Minibinder design against a bacterial 6-carboxy-5,6,7,8-tetrahydropterin synthase

Target synthase: MSTRIFRLTVDDHIMIAHSLQSPFFGPAQGLHGATLSIHATFERAGLDEHGVVMDIGEATGLLDQALAPLRYANLDERPEFEGTYSTTEKVIEHIAETLTSQLPEGHGLRALEVEAEEHPRARAEVRVELV

Starting minibinder: GKSEEEKEKEEFKAFLEAAKKYAVEQGENSDDISELYEKIMELAGEKGEFKVYFKKLLKAKSPEEAIKIAEKILKELEQ

Folding the sequences together gives this model.
């Protein structure tokens, strides 16, 4: 019986351009660029038959695949964000949805989390419960 | 609206500005990056070739790669 929770985090980053066209956002209403440092965490109760949460190469590849459409993208023109503001929170929500959809059958994970920081002193995150 | 060239120039500026901010946060010299950016904008504008160089820069997978590509672009433009 295992009561230990194990987490594997892989990192990447993207550059986007976007505008948040509401008076609420002040200067961010104009088109501007942002670099988002992205952390994807995969969480498992116990370890698999190979003693891991997930193969690190697979985890890195899933993140790269999920980020690929967003790299150097103008989010104002992306259908994924149509009808909403492309805030950091909405971006990581989309990334988390993509990662969830790409998980292999029988992955054994209990949750995944996506965190983004645009600035070293502030970060946003979303958690998806898989069980 | 804006012309397609105007829009592309704004997007290019946005991405270079983001690359500069990221490089400064990683300890790189922001003045060198700013100088590189300004030279590329000037020379590509004189040739009317923003789209050509913008597409090359979009192939970068990281800010560091984008800077390396920009350096190659500048060397090509100065020949």
């Amino acid at each position: 019986m295992s009561t230990r929770i194990f987490r594997l985090t892989v990192d990447d980053h993207i550059m986007i351009a976007h505008s948040l066209q509401s008076p609420f956002f002040g200067p961010a209403q104009g088109l501007h660029g942002a670099t988002l440092s992205i952390h994807a965490t995969f969480e498992r109760a116990g370890l698999d038959e190979h003693g891991v949460v997930m193969d690190i190469g697979e985890a890195t590849g899933l993140l790269d695949q999920a980020l690929a459409p967003l790299r150097y993208a103008n989010l104002d023109e992306r259908p994924e964000f149509e009808g909403t503001y492309s805030t950091t929170e909405k971006v990581i929500e989309h990334i988390a949805e993509t990662l969830t959809s790409q998980l292999p059958e029988g992955h054994g994970l209990r949750a995944l989390e996506v965190e983004a920081e645009e600035h070293p002193r502030a970060r946003a995150e979303v958690r998806v419960e898989l069980v | 609206g804006k012309s397609e060239e105007e829009k592309e120039k704004e997007e290019f500026k946005a991405f270079l500005e983001a690359a500069k901010k990221y490089a400064v946060e990683q300890g790189e010299n922001s003045d060198d990056i700013s100088e590189l950016y300004e030279k590329i904008m000037e020379l590509a504008g004189e040739k009317g070739e923003f789209k050509v160089y913008f597409k090359k820069l979009l192939k970068a997978k990281s800010p560091e790669e984008a800077i390396k590509i920009a350096e190659k672009i500048l060397k090509e433009l100065e020949q």

All structures and mutation effects described here were inferred from computed models, and none was measured.

1. E11F with A18G was predicted to be deleterious, so the starting design remained the reference. Its Glu11 had hydrogen-bonded to the target's Asn74, while its Ala18 lay against target Gly33 and Ala34. The candidate could not be placed reliably. Phenylalanine cannot make that hydrogen bond, and glycine removes a methyl group and weakens helices, so either could have been responsible.

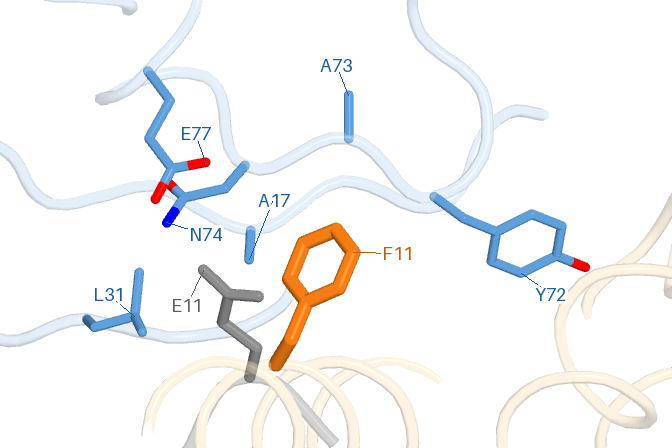
E11F near target Ala17, Leu31, Tyr72, Ala73, Asn74 and Glu77, with the old side chain gray, the new one orange and target residues blue. Each close-up shows one of several predicted models, with close polar atoms joined by dashes; the text counts only contacts that most of the models share.

2. Together, A18Q and P63A were predicted to be neutral and were not kept. Binder Gln18 still met target Gly33 and Ala34, reached Met15 and hydrogen-bonded to Thr35. Meanwhile, the target's His13 lost contact with binder positions 63 and 22. Gains and losses may have cancelled, but there was evidently room for a long polar side chain at 18.

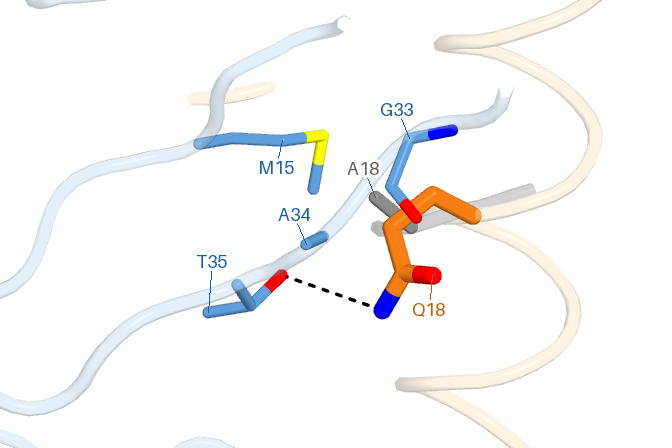
A18Q with target Met15, Gly33, Ala34 and Thr35.

3. K21N and L58K were predicted to be beneficial and gave a new reference. Binder position 21 had no stable target contact before or after, and Lys58 gave up the leucine's contact with target Tyr72. The binder shifted, bringing its Leu36 against target Met15 and its Lys39 against Tyr72. The gain may have come from this repositioning, which could not be assigned to either mutation.

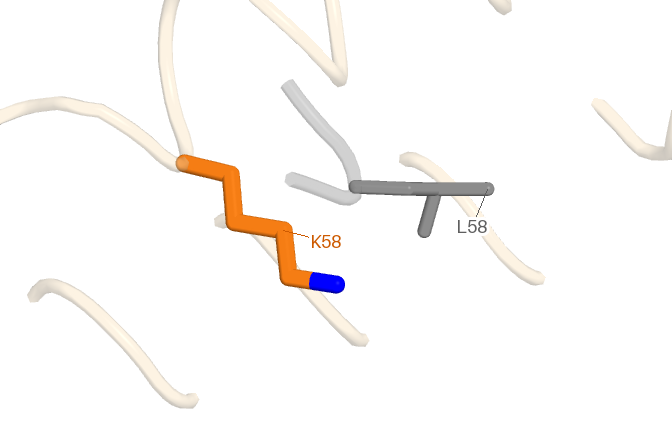
L58K, with the old binder laid onto the new pose and no target residue close enough to draw.

4. The combination of A18L, A19V and Y22F was predicted to be deleterious and was dropped. In the reference, these first-helix residues had covered target Gly33 and Ala34, Met15, and Thr35, respectively. The candidate had no dependable binding mode, leaving it unclear whether the added bulk at 18 and 19 or the lost hydroxyl at 22 mattered.

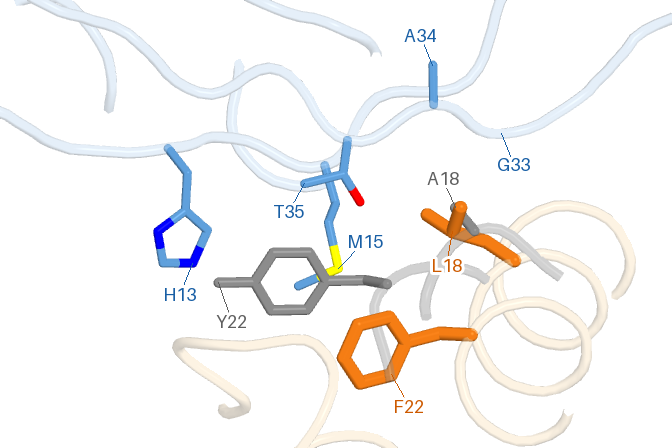
A18L and Y22F beside target His13, Met15, Gly33, Ala34 and Thr35.

5. For E10V with L36F, the predicted effect was neutral, and the reference stood. Binder Val10 rested on target Leu31, which the glutamate had only grazed. Binder Phe36 extended the leucine's contact with target Met15 to His13, Thr35 and Tyr72. More nonpolar contact did not by itself make a better design.

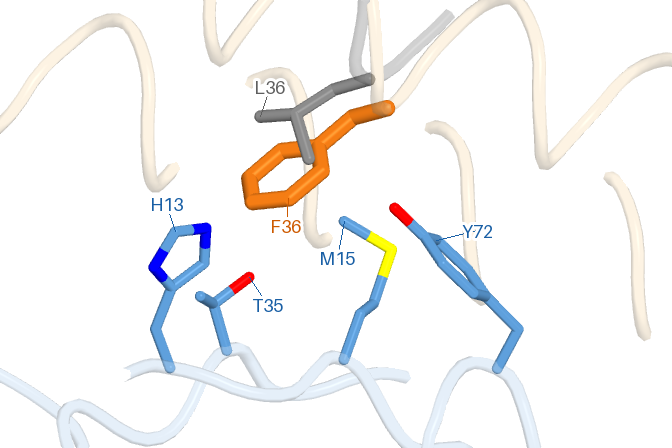
L36F among target His13, Met15, Thr35 and Tyr72.

6. A19V with K72E was predicted to be strongly beneficial, and both were carried forward. Binder Val19 met target Met15 as alanine had, while binder position 72 stayed off the interface. Elsewhere, binder Ala14 and Glu17 gained hydrogen bonds to the backbone of target Gly33, and Glu25 reached target Pro120. Binder Leu36 and Lys39 lost their contacts. Valine may have seated the first helix better against methionine, though the charge reversal could also have contributed.

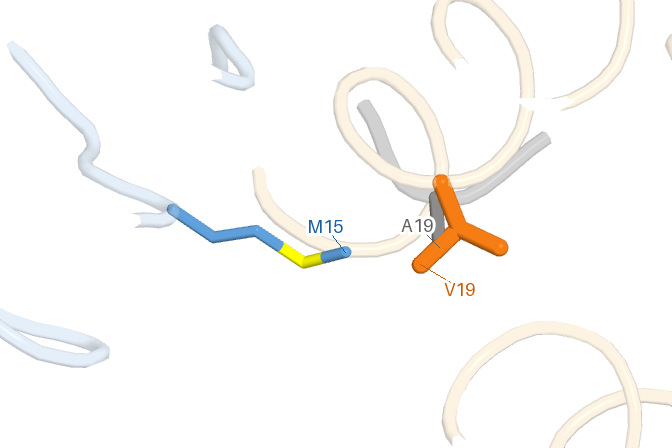
A19V next to target Met15.

7. Pairing E17N with A18M was predicted to be strongly deleterious, leaving candidate 6 as the reference. Binder Glu17 had bonded to the backbone of target Gly33. Ala18 had nestled against target Met15, Gly33 and Ala34, with a backbone hydrogen bond to Thr35. No reliable complex emerged. The shorter asparagine may have fallen short of Gly33, or methionine may have suited this partly polar spot poorly.

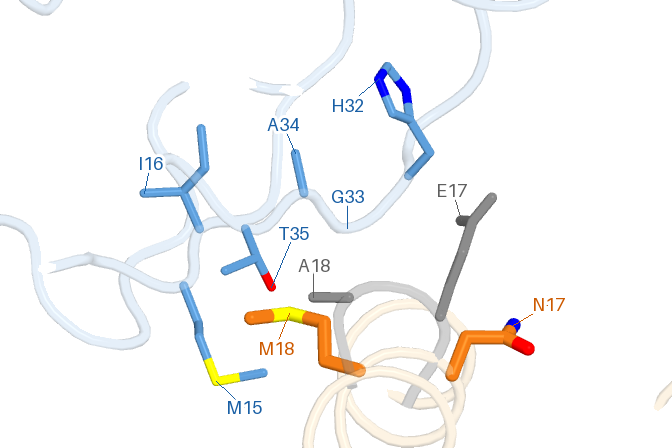
A18M and E17N with target Met15, Ile16, His32, Gly33, Ala34 and Thr35.

8. E10V, A60I and P63Q were jointly predicted to be strongly deleterious and were discarded. Binder Glu10 and Ala60 had only brushed target Leu31 and Tyr72, respectively, whereas Pro63 lay against target His13 and Met15. The candidate's placement was uncertain. Since E10V had been tolerated in candidate 5, the bulkier loop residue at 60 or the loss of the rigid proline seemed likelier causes.

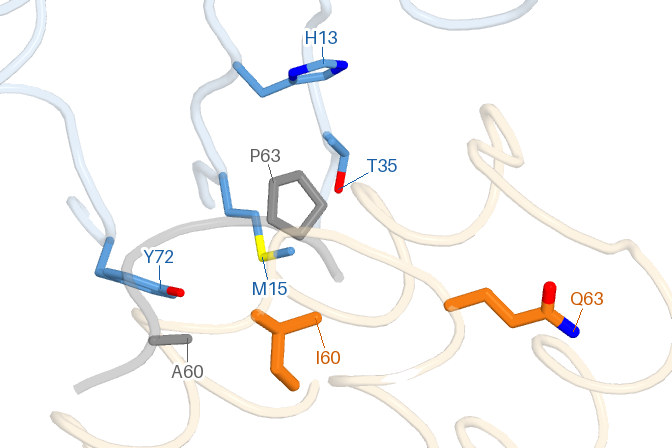
P63Q and A60I near target His13, Met15, Thr35 and Tyr72, with the variant laid onto the earlier design's pose.

9. A strongly deleterious effect was predicted for A18I with G27M, and neither was kept. Binder Ile18 left target Gly33, Ala34 and Thr35 for Ile16, Ala17 and Tyr72, retaining Met15. Binder Glu17 lost its hydrogen bond, and Val19 lost target Met15. The branched isoleucine probably displaced the helix, although replacing the loop glycine, which lay off the interface, could have altered the fold.

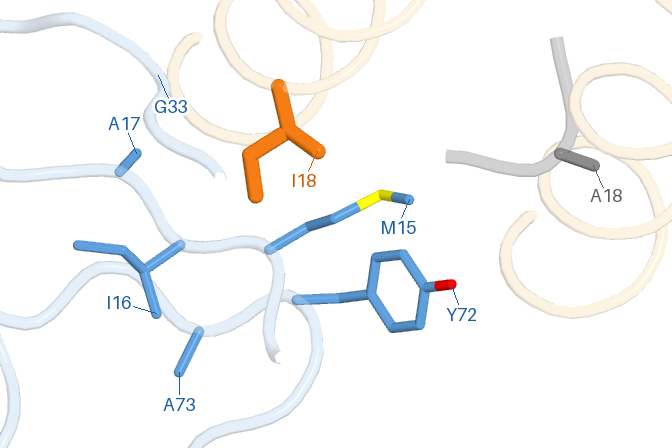
A18I with target Met15, Ile16, Ala17, Gly33, Tyr72 and Ala73, the old binder laid onto the new pose.

10. K7Y, F15T and K58V were predicted to be strongly deleterious as a set and were rejected. In the reference, binder Lys7 formed a salt bridge with target Glu77, and Lys58 had come to lie on target Tyr72. Binder Phe15 filled a nonpolar patch of target Met15, Ile16, Ala17, Tyr72 and Ala73. The candidate found no convincing position. Threonine seemed too small to cover that patch, but its effect was not isolated.

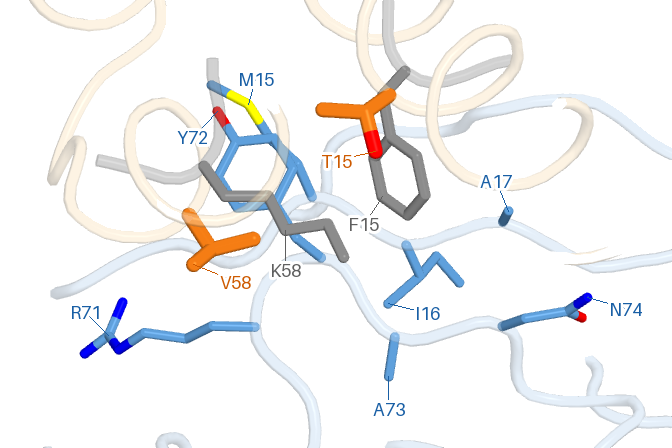
F15T and K58V with target Met15, Ile16, Ala17, Arg71, Tyr72, Ala73 and Asn74.

11. The candidate carrying E11A and A14Q was also set aside, its mutations predicted to be strongly deleterious. Binder Ala11 lost the hydrogen bond to target Asn74, and the salt bridge between binder Lys7 and target Glu77 disappeared. Binder Gln14 kept target His32 and a bond to the Gly33 backbone while adding Ala17 and Leu31. Those additions apparently did not compensate for loosening this end of the helix.

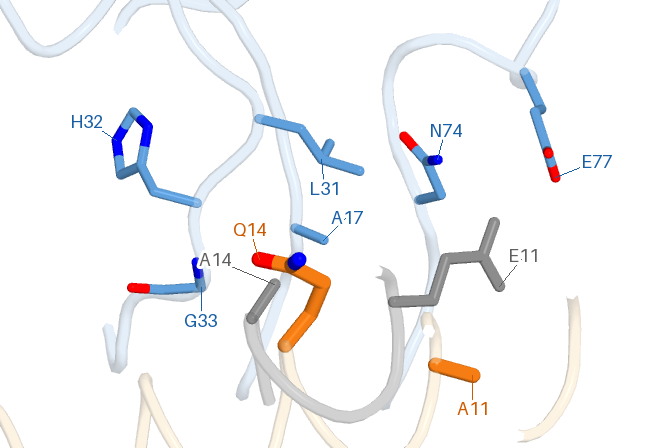
A14Q and E11A near target Ala17, Leu31, His32, Gly33, Asn74 and Glu77.

12. F15I with A66Y was predicted to be strongly deleterious, and the reference was unchanged. Of the target patch once under the binder's phenylalanine, Ile15 reached only Ile16 and Tyr72. Binder Tyr66 lost the alanine's contact with target Met15, and Ala14 lost its backbone bond to target Gly33. This suggested that the patch needed a broad ring, although tyrosine may also have been too large at 66.

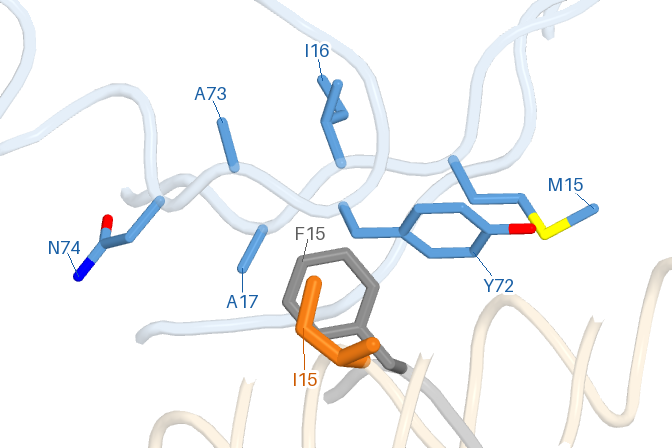
F15I against target Met15, Ile16, Ala17, Tyr72, Ala73 and Asn74.

13. Reversing an earlier mutation with V19A, alongside A23L, was predicted to be strongly deleterious, so the valine stayed. Binder Ala19 only skimmed target Met15, and Leu23, like the alanine before it, made no lasting target contact. Both hydrogen bonds to target Gly33 vanished, and binder Leu36 and Lys39 regained their old contacts. This undoing of candidate 6's arrangement supported a role for Val19, with A23L as a possible confounder.

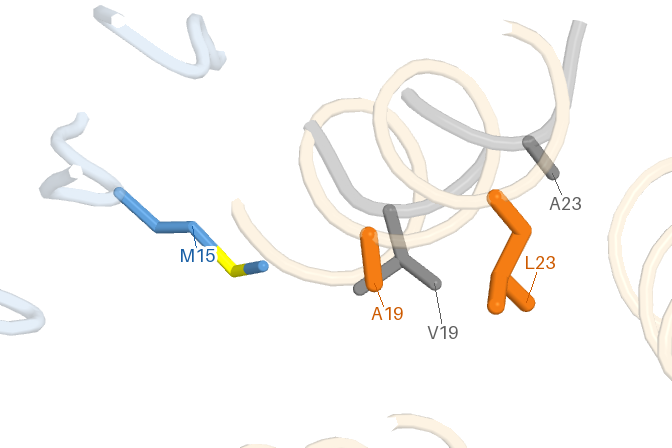
V19A and A23L, shown with target Met15.

14. N21K and K58G were together predicted to be strongly deleterious and were not adopted. Binder position 21 only grazed target Gly33 with either residue. Binder Gly58 had little contact with target Arg71 and Tyr72, and Phe54 moved against the tyrosine. Binder Pro63 and Ala66 came away from the target's His13 and Met15 surface. Glycine may have loosened the third helix and shifted the fourth.

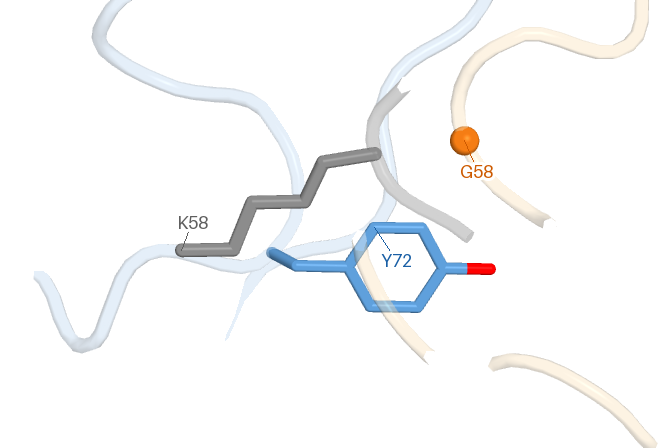
K58G beside target Tyr72, with the old binder laid onto the new pose.

15. For E11Q with A18L, the prediction was again strongly deleterious, and the reference held. No trustworthy complex remained to show the fate of binder position 11 at target Asn74 or position 18 at target Gly33 and Ala34. Glutamine can still hydrogen-bond and removes a like charge near target Glu77. Suspicion therefore fell more on Leu18, which was also present in candidate 4.

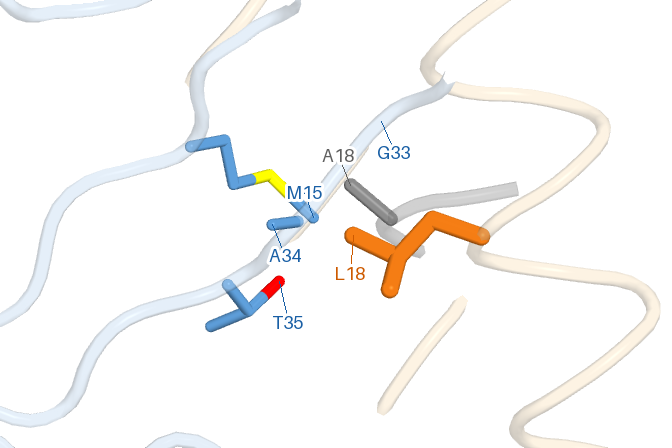
A18L with target Met15, Gly33, Ala34 and Thr35.

16. E11D combined with F15M was predicted to be strongly deleterious and went no further. The model could not settle on a placement. Aspartate at binder position 11 kept the charge but shortened the reach toward target Asn74. Methionine at 15 offered a flexible chain where a flat ring had covered the patch around target Ile16 and Tyr72. Either could explain the result.

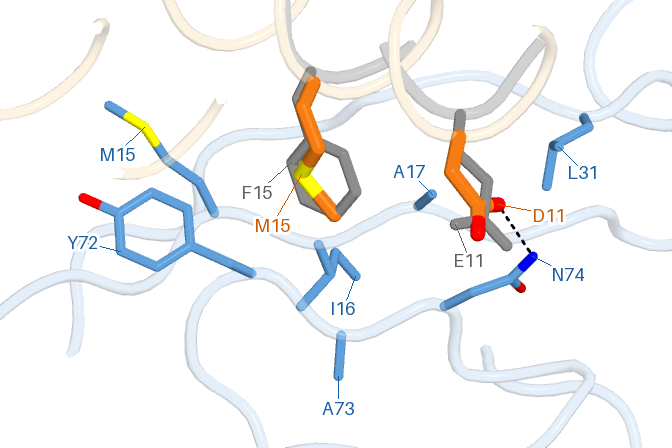
F15M and E11D with target Met15, Ile16, Ala17, Leu31, Tyr72, Ala73 and Asn74.

17. The mutations E17D, A18V and L57Y were predicted to be strongly deleterious and were abandoned. Binder Asp17 no longer reached target Gly33. Val18 kept the alanine's neighbors but lost the backbone bond to target Thr35, and binder Val19 and Tyr22 slipped off target Met15 and Thr35. Position 57 remained marginal to target Tyr72. A shorter acid and a branched residue at 18 plausibly pushed the helix off its seat.

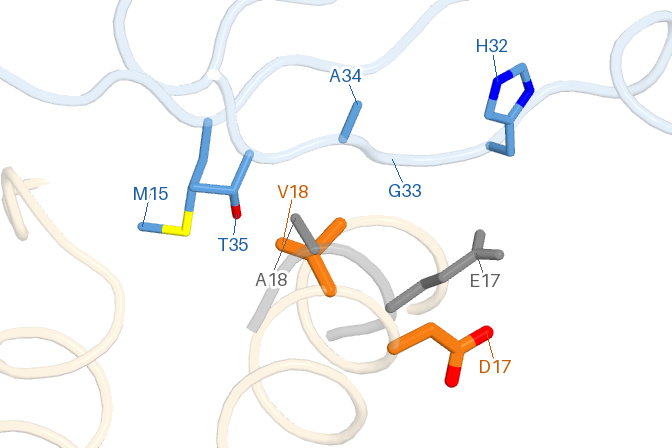
A18V and E17D near target Met15, His32, Gly33, Ala34 and Thr35.

18. F12L, E25R and Y37I were predicted to be beneficial, and this candidate became the reference. Binder positions 12 and 37 stayed off the interface. Where Glu25 had only touched target Pro120, Arg25 also met Glu118 and hydrogen-bonded to Ser37 and the backbones of Thr35 and Glu117. Binder Asn21 gained bonds to the backbones of target Thr35 and Glu118, while Glu11 lost target Asn74. Arginine's long, donor-rich side chain was the likeliest source of the gain, though it was not tested alone.

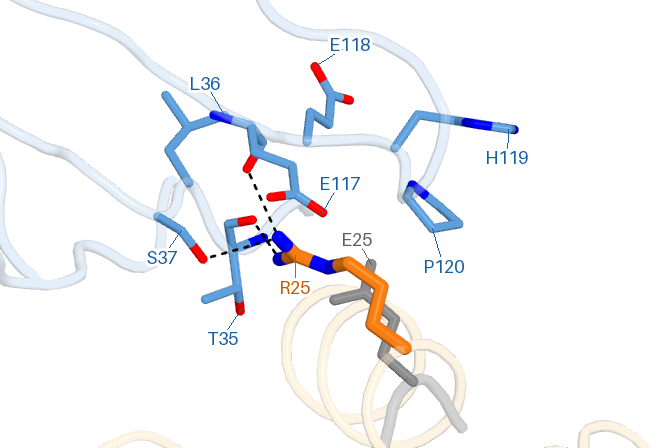
E25R with target Thr35, Leu36, Ser37, Glu117, Glu118, His119 and Pro120.

19. A14V with R25K was predicted to be strongly deleterious, and both were rejected. Binder Ala14 had sat against target His32, its backbone bonded to that of Gly33. The candidate could not be positioned with confidence. Lysine kept the charge at 25 but probably could not reproduce arginine's hydrogen-bond network, and valine may have hindered the close backbone approach at 14.

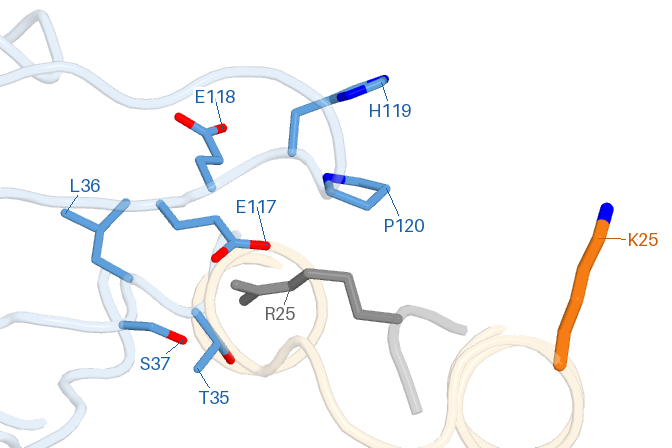
R25K near target Thr35, Leu36, Ser37, Glu117, Glu118, His119 and Pro120, with the variant laid onto the earlier design's pose.

Candidate 18 was the best design overall, carrying F12L, A19V, K21N, E25R, Y37I, L58K and K72E. It was predicted to be far better than the start, with a confidently modelled interface.

Final minibinder: GKSEEEKEKEELKAFLEAVKNYAVRQGENSDDISELIEKIMELAGEKGEFKVYFKKLKKAKSPEEAIKIAEEILKELEQ

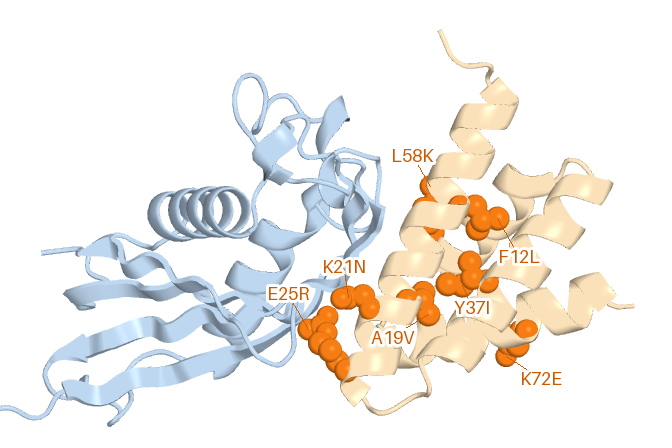
The whole final complex, with the target pale blue, the binder pale orange and side chains that differ from the start as orange spheres.

The predictions favored a binder whose first helix lay close along the target's strands. Its nonpolar center was aromatic Phe15 on the patch of target Met15, Ile16, Ala17, Tyr72 and Ala73, supported by Val19 on target Met15 and Tyr22 on target His13 and Thr35. Small alanines at binder positions 14 and 18 allowed backbone hydrogen bonds to target Gly33 and Thr35. Polar side chains with enough reach bonded to the target's exposed backbone: Glu17 at Gly33, Asn21 at Thr35 and Glu118, and Arg25 at Thr35 and Glu117. Binder Lys58 and Ala60 flanked target Tyr72, while compact Pro63 and Ala66 covered target His13 and Met15, respectively.

The predictions disfavored candidates that replaced Phe15, shortened Glu17, put glycine or valine at 58, or put glycine or a larger hydrophobic residue at 18, where glutamine was tolerated in the starting design. Candidates mutating Glu11 also fared poorly, although its bond to target Asn74 was absent from the final model. Every candidate combined mutations, so these preferences remain inferences. Overall, the models favored a snug first helix with hydrogen bonds to the target's backbone over added hydrophobic bulk.